# Designing a minibinder against steroid receptor RNA activator 1

The helical site on isoform 3 of steroid receptor RNA activator 1 mixes oily side chains with charged ones. A binder has to cover methionines and valines while accommodating the arginines, lysine and aspartate around them, which are costly to remove from water without a partner.

Target sequence: MGSCPASGVDPPSSPVIESETLIEDVLRPLEQALEDCRGHTKKQVCDDISRRLALLHEQWDGGKLSVPVKKRMALLVQELLHHQWDTADDIHRSLMVDHVTEVSQWMVGVKRLIAEKRSLSSEENKEEKSTVAPENQTIPGFQPSS

Starting binder, 67 residues: DLIEEIKKLIAEIKKKASAFELEFLEWFLEEFIKQYNRNRGNPEKRREIAEKFYDALKKMLEDADKQ

Predicted complex (target, then binder):
Amino acid sequence: MGSCPASGVDPPSSPVIESETLIEDVLRPLEQALEDCRGHTKKQVCDDISRRLALLHEQWDGGKLSVPVKKRMALLVQELLHHQWDTADDIHRSLMVDHVTEVSQWMVGVKRLIAEKRSLSSEENKEEKSTVAPENQTIPGFQPSS
Amino acid sequence: DLIEEIKKLIAEIKKKASAFELEFLEWFLEEFIKQYNRNRGNPEKRREIAEKFYDALKKMLEDADKQ
Repeated sequence: MGSCPASGVDPPSSPVIESETLIEDVLRPLEQALEDCRGHTKKQVCDDISRRLALLHEQWDGGKLSVPVKKRMALLVQELLHHQWDTADDIHRSLMVDHVTEVSQWMVGVKRLIAEKRSLSSEENKEEKSTVAPENQTIPGFQPSS
Repeated sequence: DLIEEIKKLIAEIKKKASAFELEFLEWFLEEFIKQYNRNRGNPEKRREIAEKFYDALKKMLEDADKQ
């Protein structure tokens, strides 16, 4: 268990690559975003996005995606999860600039998914901000009687 | 030459692609033009950009043909 005895060694590999990007760190958030969109986005569009995410999965498993692409995709999906649509689009653009031949086919789906999530979130924000309350307690409209 | 092949691929994609794919193509073409124009003093970089764009367009046409 103890993992402290390290001294400065220089293995031939890159020891700090380390928080390597796992496929589920990218695909699971994308698939969840697609599921969120199904009641909002036309089925035909959802099916096309799903096909593109399956291609991403296949290329990842096939070892066809470089480390810089994997890392930027992890950043992209984090921005998507935090509703930073413009930042996610910027990362998408940078991947299409720097790695176009590697990413272009499935980036078709990713770009549309960002747009659909932006649209869905805009509708939900209007609705949720008017109705959301913390449900752990009695609605604050009444005095807490102790 | 390469630009002419790119124009041919775009025309073929436009005949076959879904509206979803056409919106992406329009965005993608704008990004290509921007990168290409930023490099007008660098013919080798322009050729590299065009080759990568061409390869991506071939893949798009293959996808559109499967419909």

All structures and binding effects described here are computed, and none is measured. The binder meets the target with its second and third helices. Each trial makes substitutions in the template, the best design up to that point.

## Trial 1: A56V

A56V is predicted to make the binder less sticky toward the target. Ala56, on helix 3, only grazes the target's Val100 and Ser104. Valine rests against both and adds Thr101, but the binder's Gln35 loses the target's Val97. The branched side chain may nudge the helices out of position, so the substitution is dropped.

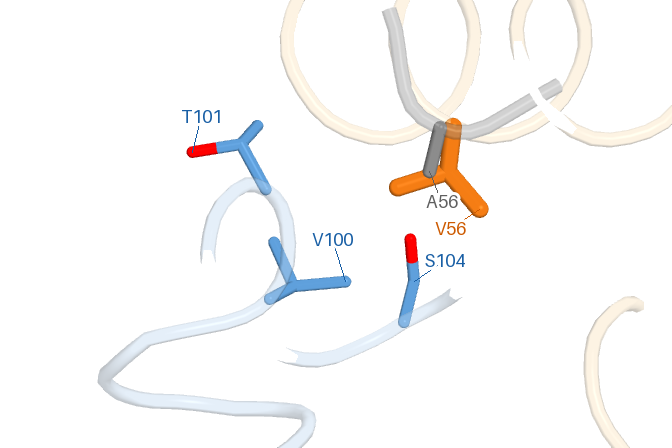
A56V near the target's Val100, Thr101 and Ser104, with the old side chain gray, the new one orange and target residues blue. These views use one predicted model apiece and draw its polar contacts as dashes; the discussion ignores those that don't recur across predictions.

## Trial 2: F24Y

F24Y may render the binder far less potent than the template. Phe24, on helix 2, nestles among the target's Met96, Met107, Val108 and Lys111. With tyrosine, no reliable bound arrangement emerges. The added hydroxyl plausibly suits this largely nonpolar pocket poorly.

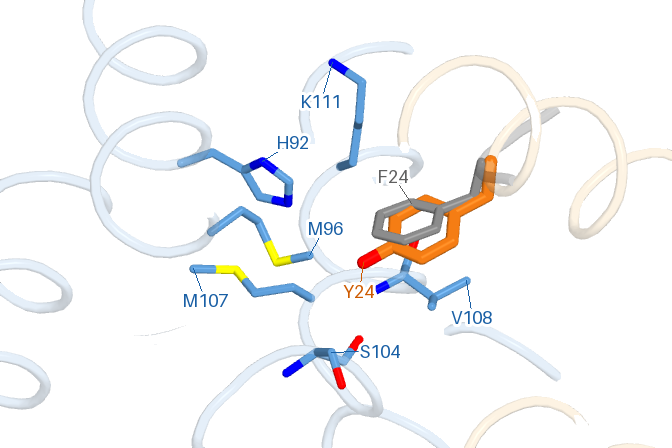
F24Y laid onto the template's pose, with the target's Met96, Met107, Val108 and Lys111.

## Trial 3: D63Y

Given D63Y, the variant is expected to surpass the template in binding. Asp63, on helix 3, forms a salt bridge with the target's Arg52 and a hydrogen bond with Gln105. Tyrosine trades these for packing against Arg52 and Leu55, while the binder's Lys59 gains a backbone hydrogen bond with Gln105. Covering arginine and leucine with a broad ring may be worth more than an ion pair that competes with water. D63Y joins the template.

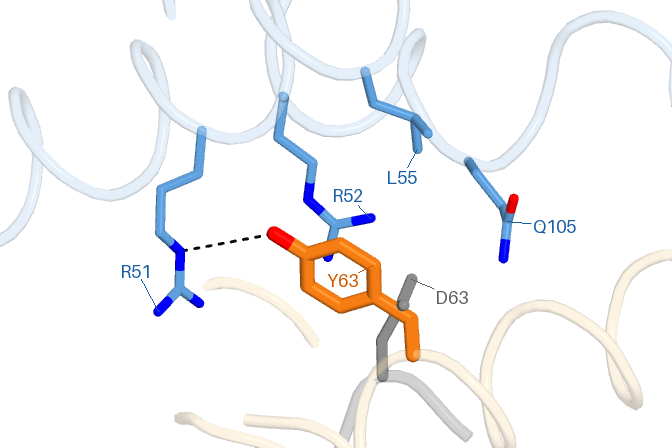
D63Y beside the target's Arg51, Arg52, Leu55 and Gln105.

## Trial 4: A56E/K59I

In the model, A56E/K59I leaves the binder far less sticky. The template's Lys59 hydrogen-bonds to the backbone of the target's Thr101 and lies along Gln105, whereas the variant cannot be placed with confidence. Isoleucine has no side-chain donor, and glutamate brings bulk and charge close to the target's Val100. Either could be responsible.

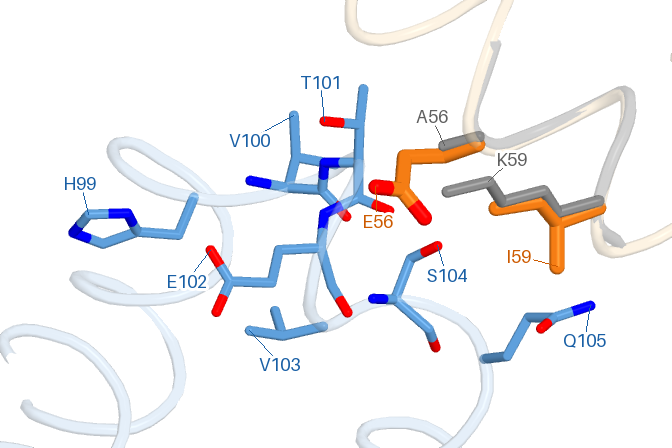
A56E/K59I laid onto the template's pose, near the target's Val100, Thr101, Ser104 and Gln105.

## Trial 5: A56L/Y63E

A56L/Y63E is predicted to cut potency sharply. The binding geometry is again uncertain. Leucine may crowd the space that Ala56 occupies beside the target's Val100 and Ser104, and glutamate removes the ring that covers Arg52 and Leu55. The two effects cannot be separated.

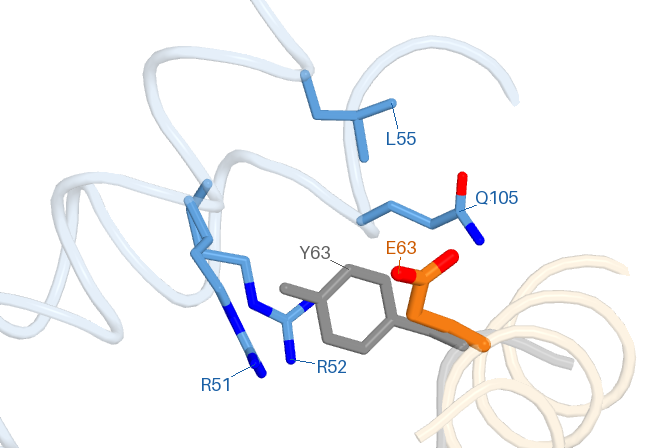
Y63E laid onto the template's pose, by the target's Arg52 and Leu55.

## Trial 6: Y63H

With Y63H, the variant is expected to fall far short of the template. Histidine touches and hydrogen-bonds to the target's Arg52 but no longer meets Leu55, and the binder's Lys59 loses its backbone hydrogen bond with Gln105. The smaller, more polar ring apparently cannot replace the surface that tyrosine supplies.

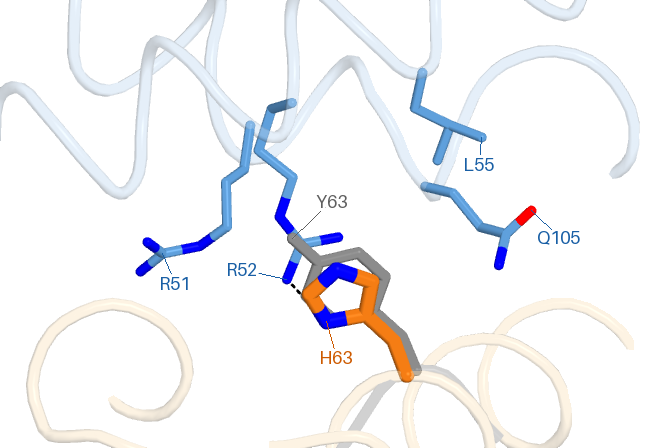
Y63H beside the target's Arg52, Leu55 and Gln105.

## Trial 7: F28A

F28A leaves the modelled binder about as sticky as before. Phe28, on helix 2, covers the target's Met96 and Val100, while alanine just brushes Met96. Helix 3 may compensate: Ala56 settles against Val100, and Lys52 leaves Val100 and gains a backbone hydrogen bond with the target's Thr101. With no clear gain, the template keeps Phe28.

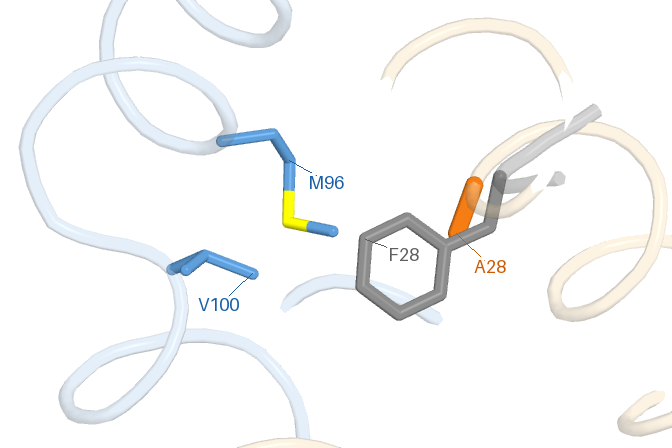
F28A facing the target's Met96 and Val100.

## Trial 8: F24R

F24R may make the binder much less potent. The contacts of Phe24 give way to a complex that cannot be modelled reliably. Arginine would bring a positive charge among the target's methionines and next to Lys111, a likely mismatch on both counts.

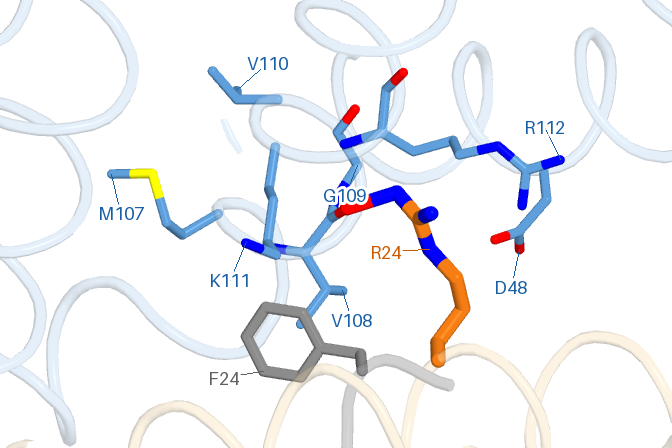
F24R with the target's Met107, Val108, Lys111 and Arg112.

## Trial 9: F24Y/E31D

Given F24Y/E31D, binding is expected to be far weaker than the template's. Tyr24 hydrogen-bonds to the target's His92 but loses Met107. On the same helix, Asp31 keeps the salt bridge that Glu31 makes with the target's Arg93, without the accompanying packing. The binder's Trp27 and Phe28 also lose Met96 and Val100, respectively. New polar contacts seem not to repay the looser nonpolar fit, and F24Y alone already fares poorly.

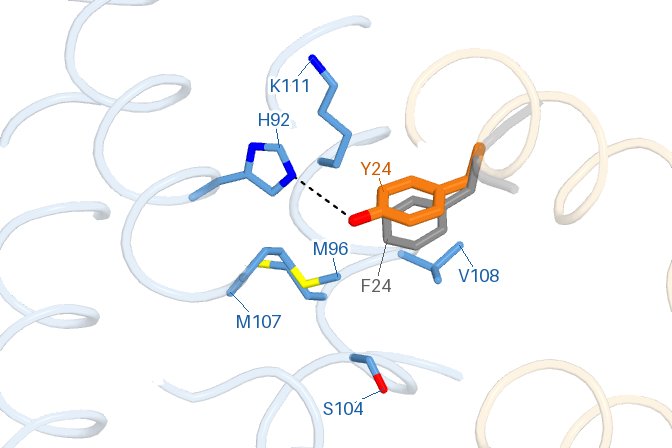
F24Y among the target's His92, Met96, Met107, Val108 and Lys111.

## Trial 10: E31D/Q67M

E31D/Q67M lowers the binder's computed stickiness. Here the shorter Asp31 only skims the target's Arg93 and Val97, with no salt bridge. At the binder's C-terminus, Gln67 lightly touches the target's Arg51, and methionine finds no lasting partner. Lost reach at position 31 is the likelier cause, though it is not tested alone.

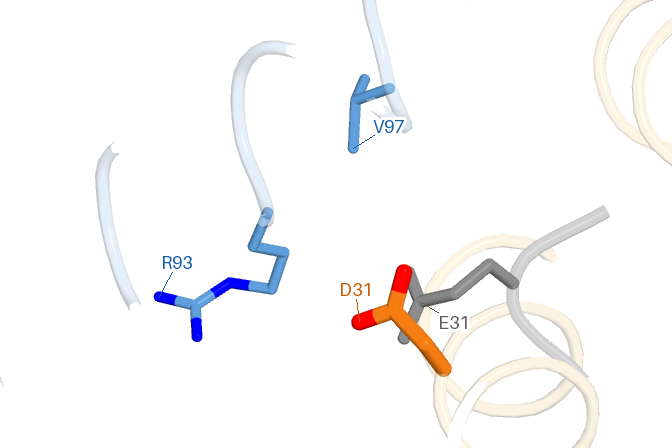
E31D near the target's Arg93 and Val97.

## Trial 11: F20H/Y63M

F20H/Y63M may leave the binder about as potent as the template. Phe20, on helix 2, contacts the target's Asp48, Ile49, Val108 and Arg112. Histidine keeps only Asp48, now with a hydrogen bond, and the binder's Glu21 sits close to that like-charged residue. Met63 preserves contact with the target's Arg52 and Leu55 and adds Gln105. Gains and losses may cancel, and neither substitution is carried forward.

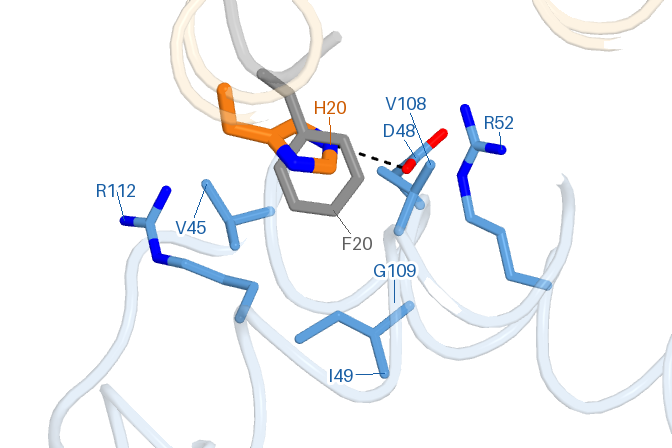
F20H beside the target's Asp48, Ile49, Val108 and Arg112.

## Trial 12: K52R/Y63L

With K52R/Y63L, the variant is expected to bind far less well than the template. The binder's Lys52, on helix 3, lies across the target's Val100 and Thr101, and arginine exchanges that for a hydrogen bond to the Val97 backbone. Leu63 reaches the same residues as Met63. The binder's Gln67 gains a hydrogen bond with Arg51, while its Glu23 loses a salt bridge with Arg112. Lost packing at position 52 may contribute, but the contacts do not settle the cause.

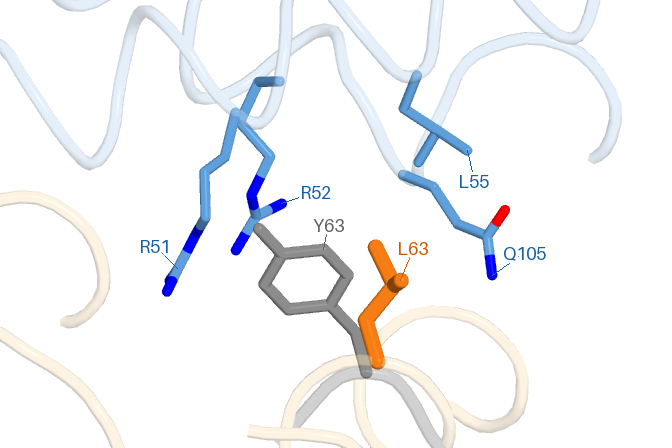
Y63L against the target's Arg52, Leu55 and Gln105.

## Trial 13: F24R/K59Y

In the model, F24R/K59Y makes the binder far less sticky. No dependable complex emerges to replace the pocket contacts of Phe24 or the hydrogen bonds of Lys59. F24R does this by itself, so little can be learned about Tyr59.

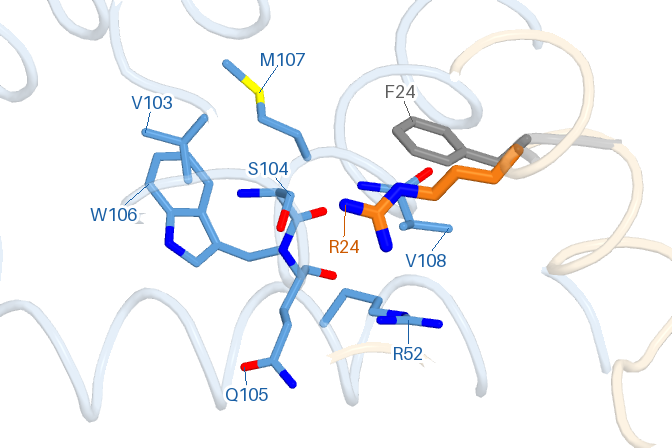
F24R laid onto the template's pose, near the target's Ser104, Met107 and Val108.

## Trial 14: E31W/A56W

E31W/A56W is predicted to reduce potency greatly. The variant has no well-defined position on the target. Trp31 removes the charge that pairs with the target's Arg93, and Trp56 puts the largest side chain where even valine is unfavorable. Crowding is plausible at either position.

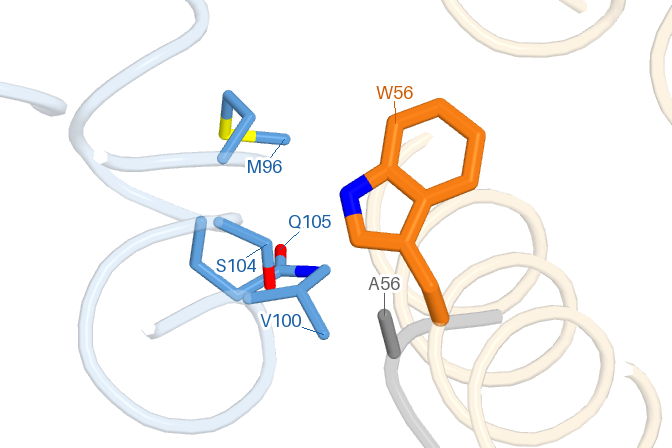
A56W by the target's Met96, Val100, Ser104 and Gln105.

## Trial 15: D55E

Given D55E, the variant is expected to roughly equal the template in binding. Both acids make only glancing contact with the target's Thr101 from helix 3, so the extra methylene probably changes little. Asp55 stays.

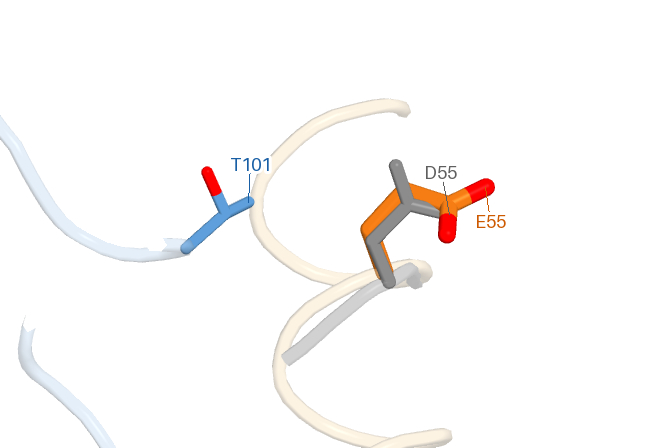
D55E next to the target's Thr101.

## Trial 16: E31Y

E31Y renders the modelled binder far less sticky. Tyrosine leans on the target's Val97 but gives up both the salt bridge and the packing with Arg93. The binder's Gln67 gains a hydrogen bond with Arg51, evidently not enough to compensate. The rigid ring may be the wrong shape to stay alongside Arg93.

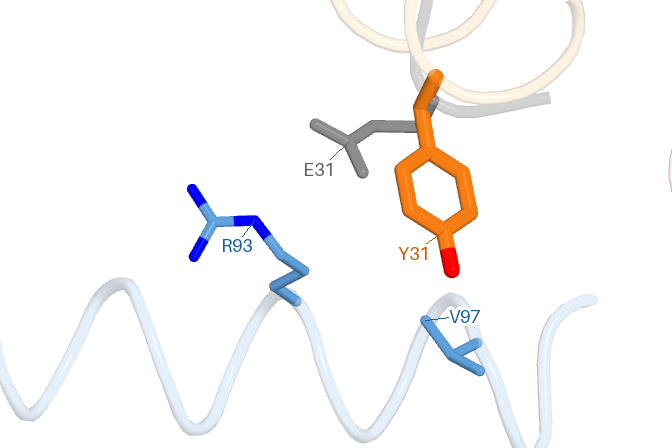
E31Y near the target's Arg93 and Val97.

## Trial 17: F24Y/K59Y

F24Y/K59Y may render the binder far less potent. Of the pocket that holds Phe24, Tyr24 retains only the target's Val108. Tyr59 lies against Thr101 and Gln105 and keeps the backbone hydrogen bond with Gln105, but loses the bond to Thr101. The binder's Ala56 and Tyr63 pick up Val100 and Gln105, respectively. The poorly filled pocket could account for the result, as in the other Tyr24 variants.

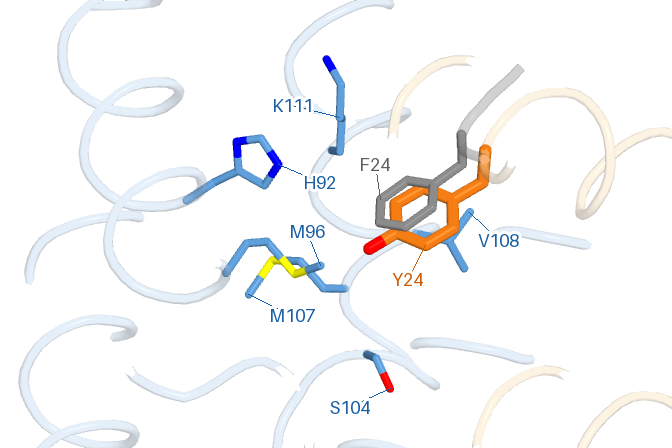
F24Y with the target's Met96, Met107, Val108 and Lys111.

## Trial 18: E21Q/E31F

With E21Q/E31F, the variant is expected to fall well short of the template, by a large margin. Gln21, on helix 2, cannot keep the salt bridge from Glu21 to the target's Arg52. Phe31 reaches Met96 and Val97 but, like Tyr31, abandons Arg93, and the binder's Phe24 slips off Met107. Any of these losses could matter.

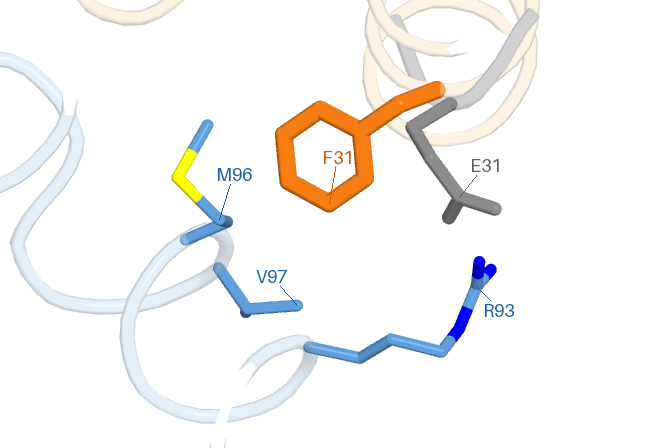
E31F by the target's Arg93, Met96 and Val97.

## Trial 19: F20Y/E31L

F20Y/E31L is predicted to make the binder stickier toward the target. Tyr20 loses the target's Ile49 but keeps Asp48, Val108 and Arg112, and adds a hydrogen bond to Asp48. Leu31 gives up the salt bridge yet stays against Arg93 and extends onto Met96 and Val97. The binder's Tyr63 also gains a hydrogen bond with Asp48, while its Glu23 loses the salt bridge with Arg112.

Leucine seems to cover the nonpolar patch without leaving Arg93, and the tyrosine hydroxyl suits a position beside a carboxylate. Neither substitution is tested alone, so the gain belongs to the pair, and both join the template.

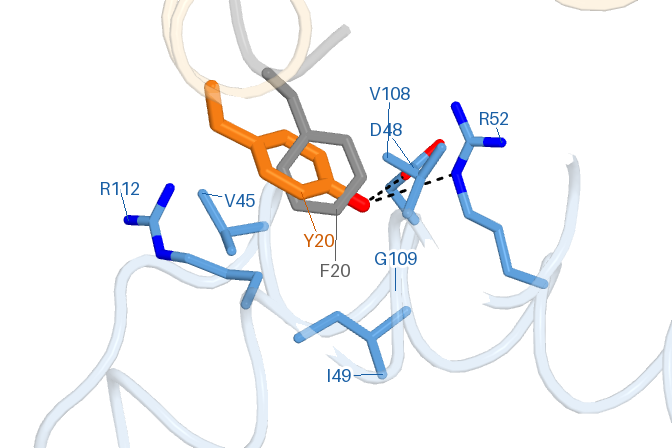
F20Y beside the target's Asp48, Ile49, Val108 and Arg112.

## The resulting design

The best design carries F20Y/E31L/D63Y. It is predicted to bind far better than the starting binder, and its interface is modelled with confidence.

Final sequence: DLIEEIKKLIAEIKKKASAYELEFLEWFLELFIKQYNRNRGNPEKRREIAEKFYDALKKMLEYADKQ

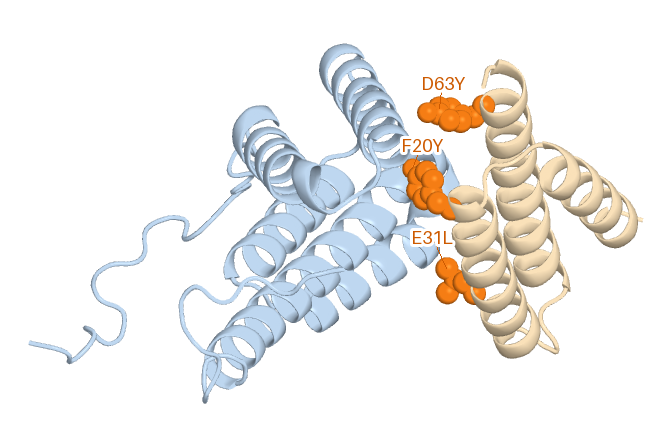
The final complex, with the target pale blue, the binder pale orange and side chains that differ from the start as orange spheres.

## What the target wants

The predictions favor a nonpolar center on binder helix 2. Phe24 fills the pocket formed by the target's Met96, Met107, Val108 and Lys111, with Trp27, never varied, alongside it on His92, Arg93, Met96 and Lys111. Position 31 does best in the design with leucine, which spans Arg93, Met96 and Val97. Phe28 appears replaceable by alanine.

At the charged end of the site, the predictions favor tyrosine at binder positions 20 and 63. In the final model both hydrogen-bond to the target's Asp48, and Tyr63 lies against Arg52 though no longer Leu55. The binder's Glu21 pairs with Arg52 despite its closeness to Asp48. On helix 3, position 56 prefers to stay small. Lys52 and Lys59 are worth keeping for their contacts with the target's Val100, Thr101 and Gln105, although each is changed only alongside another substitution.

The predictions argue against tyrosine or arginine at binder position 24, aromatic rings or aspartate at 31, added bulk at 56 and histidine at 63. A new hydrogen bond looks most useful when the surrounding packing survives.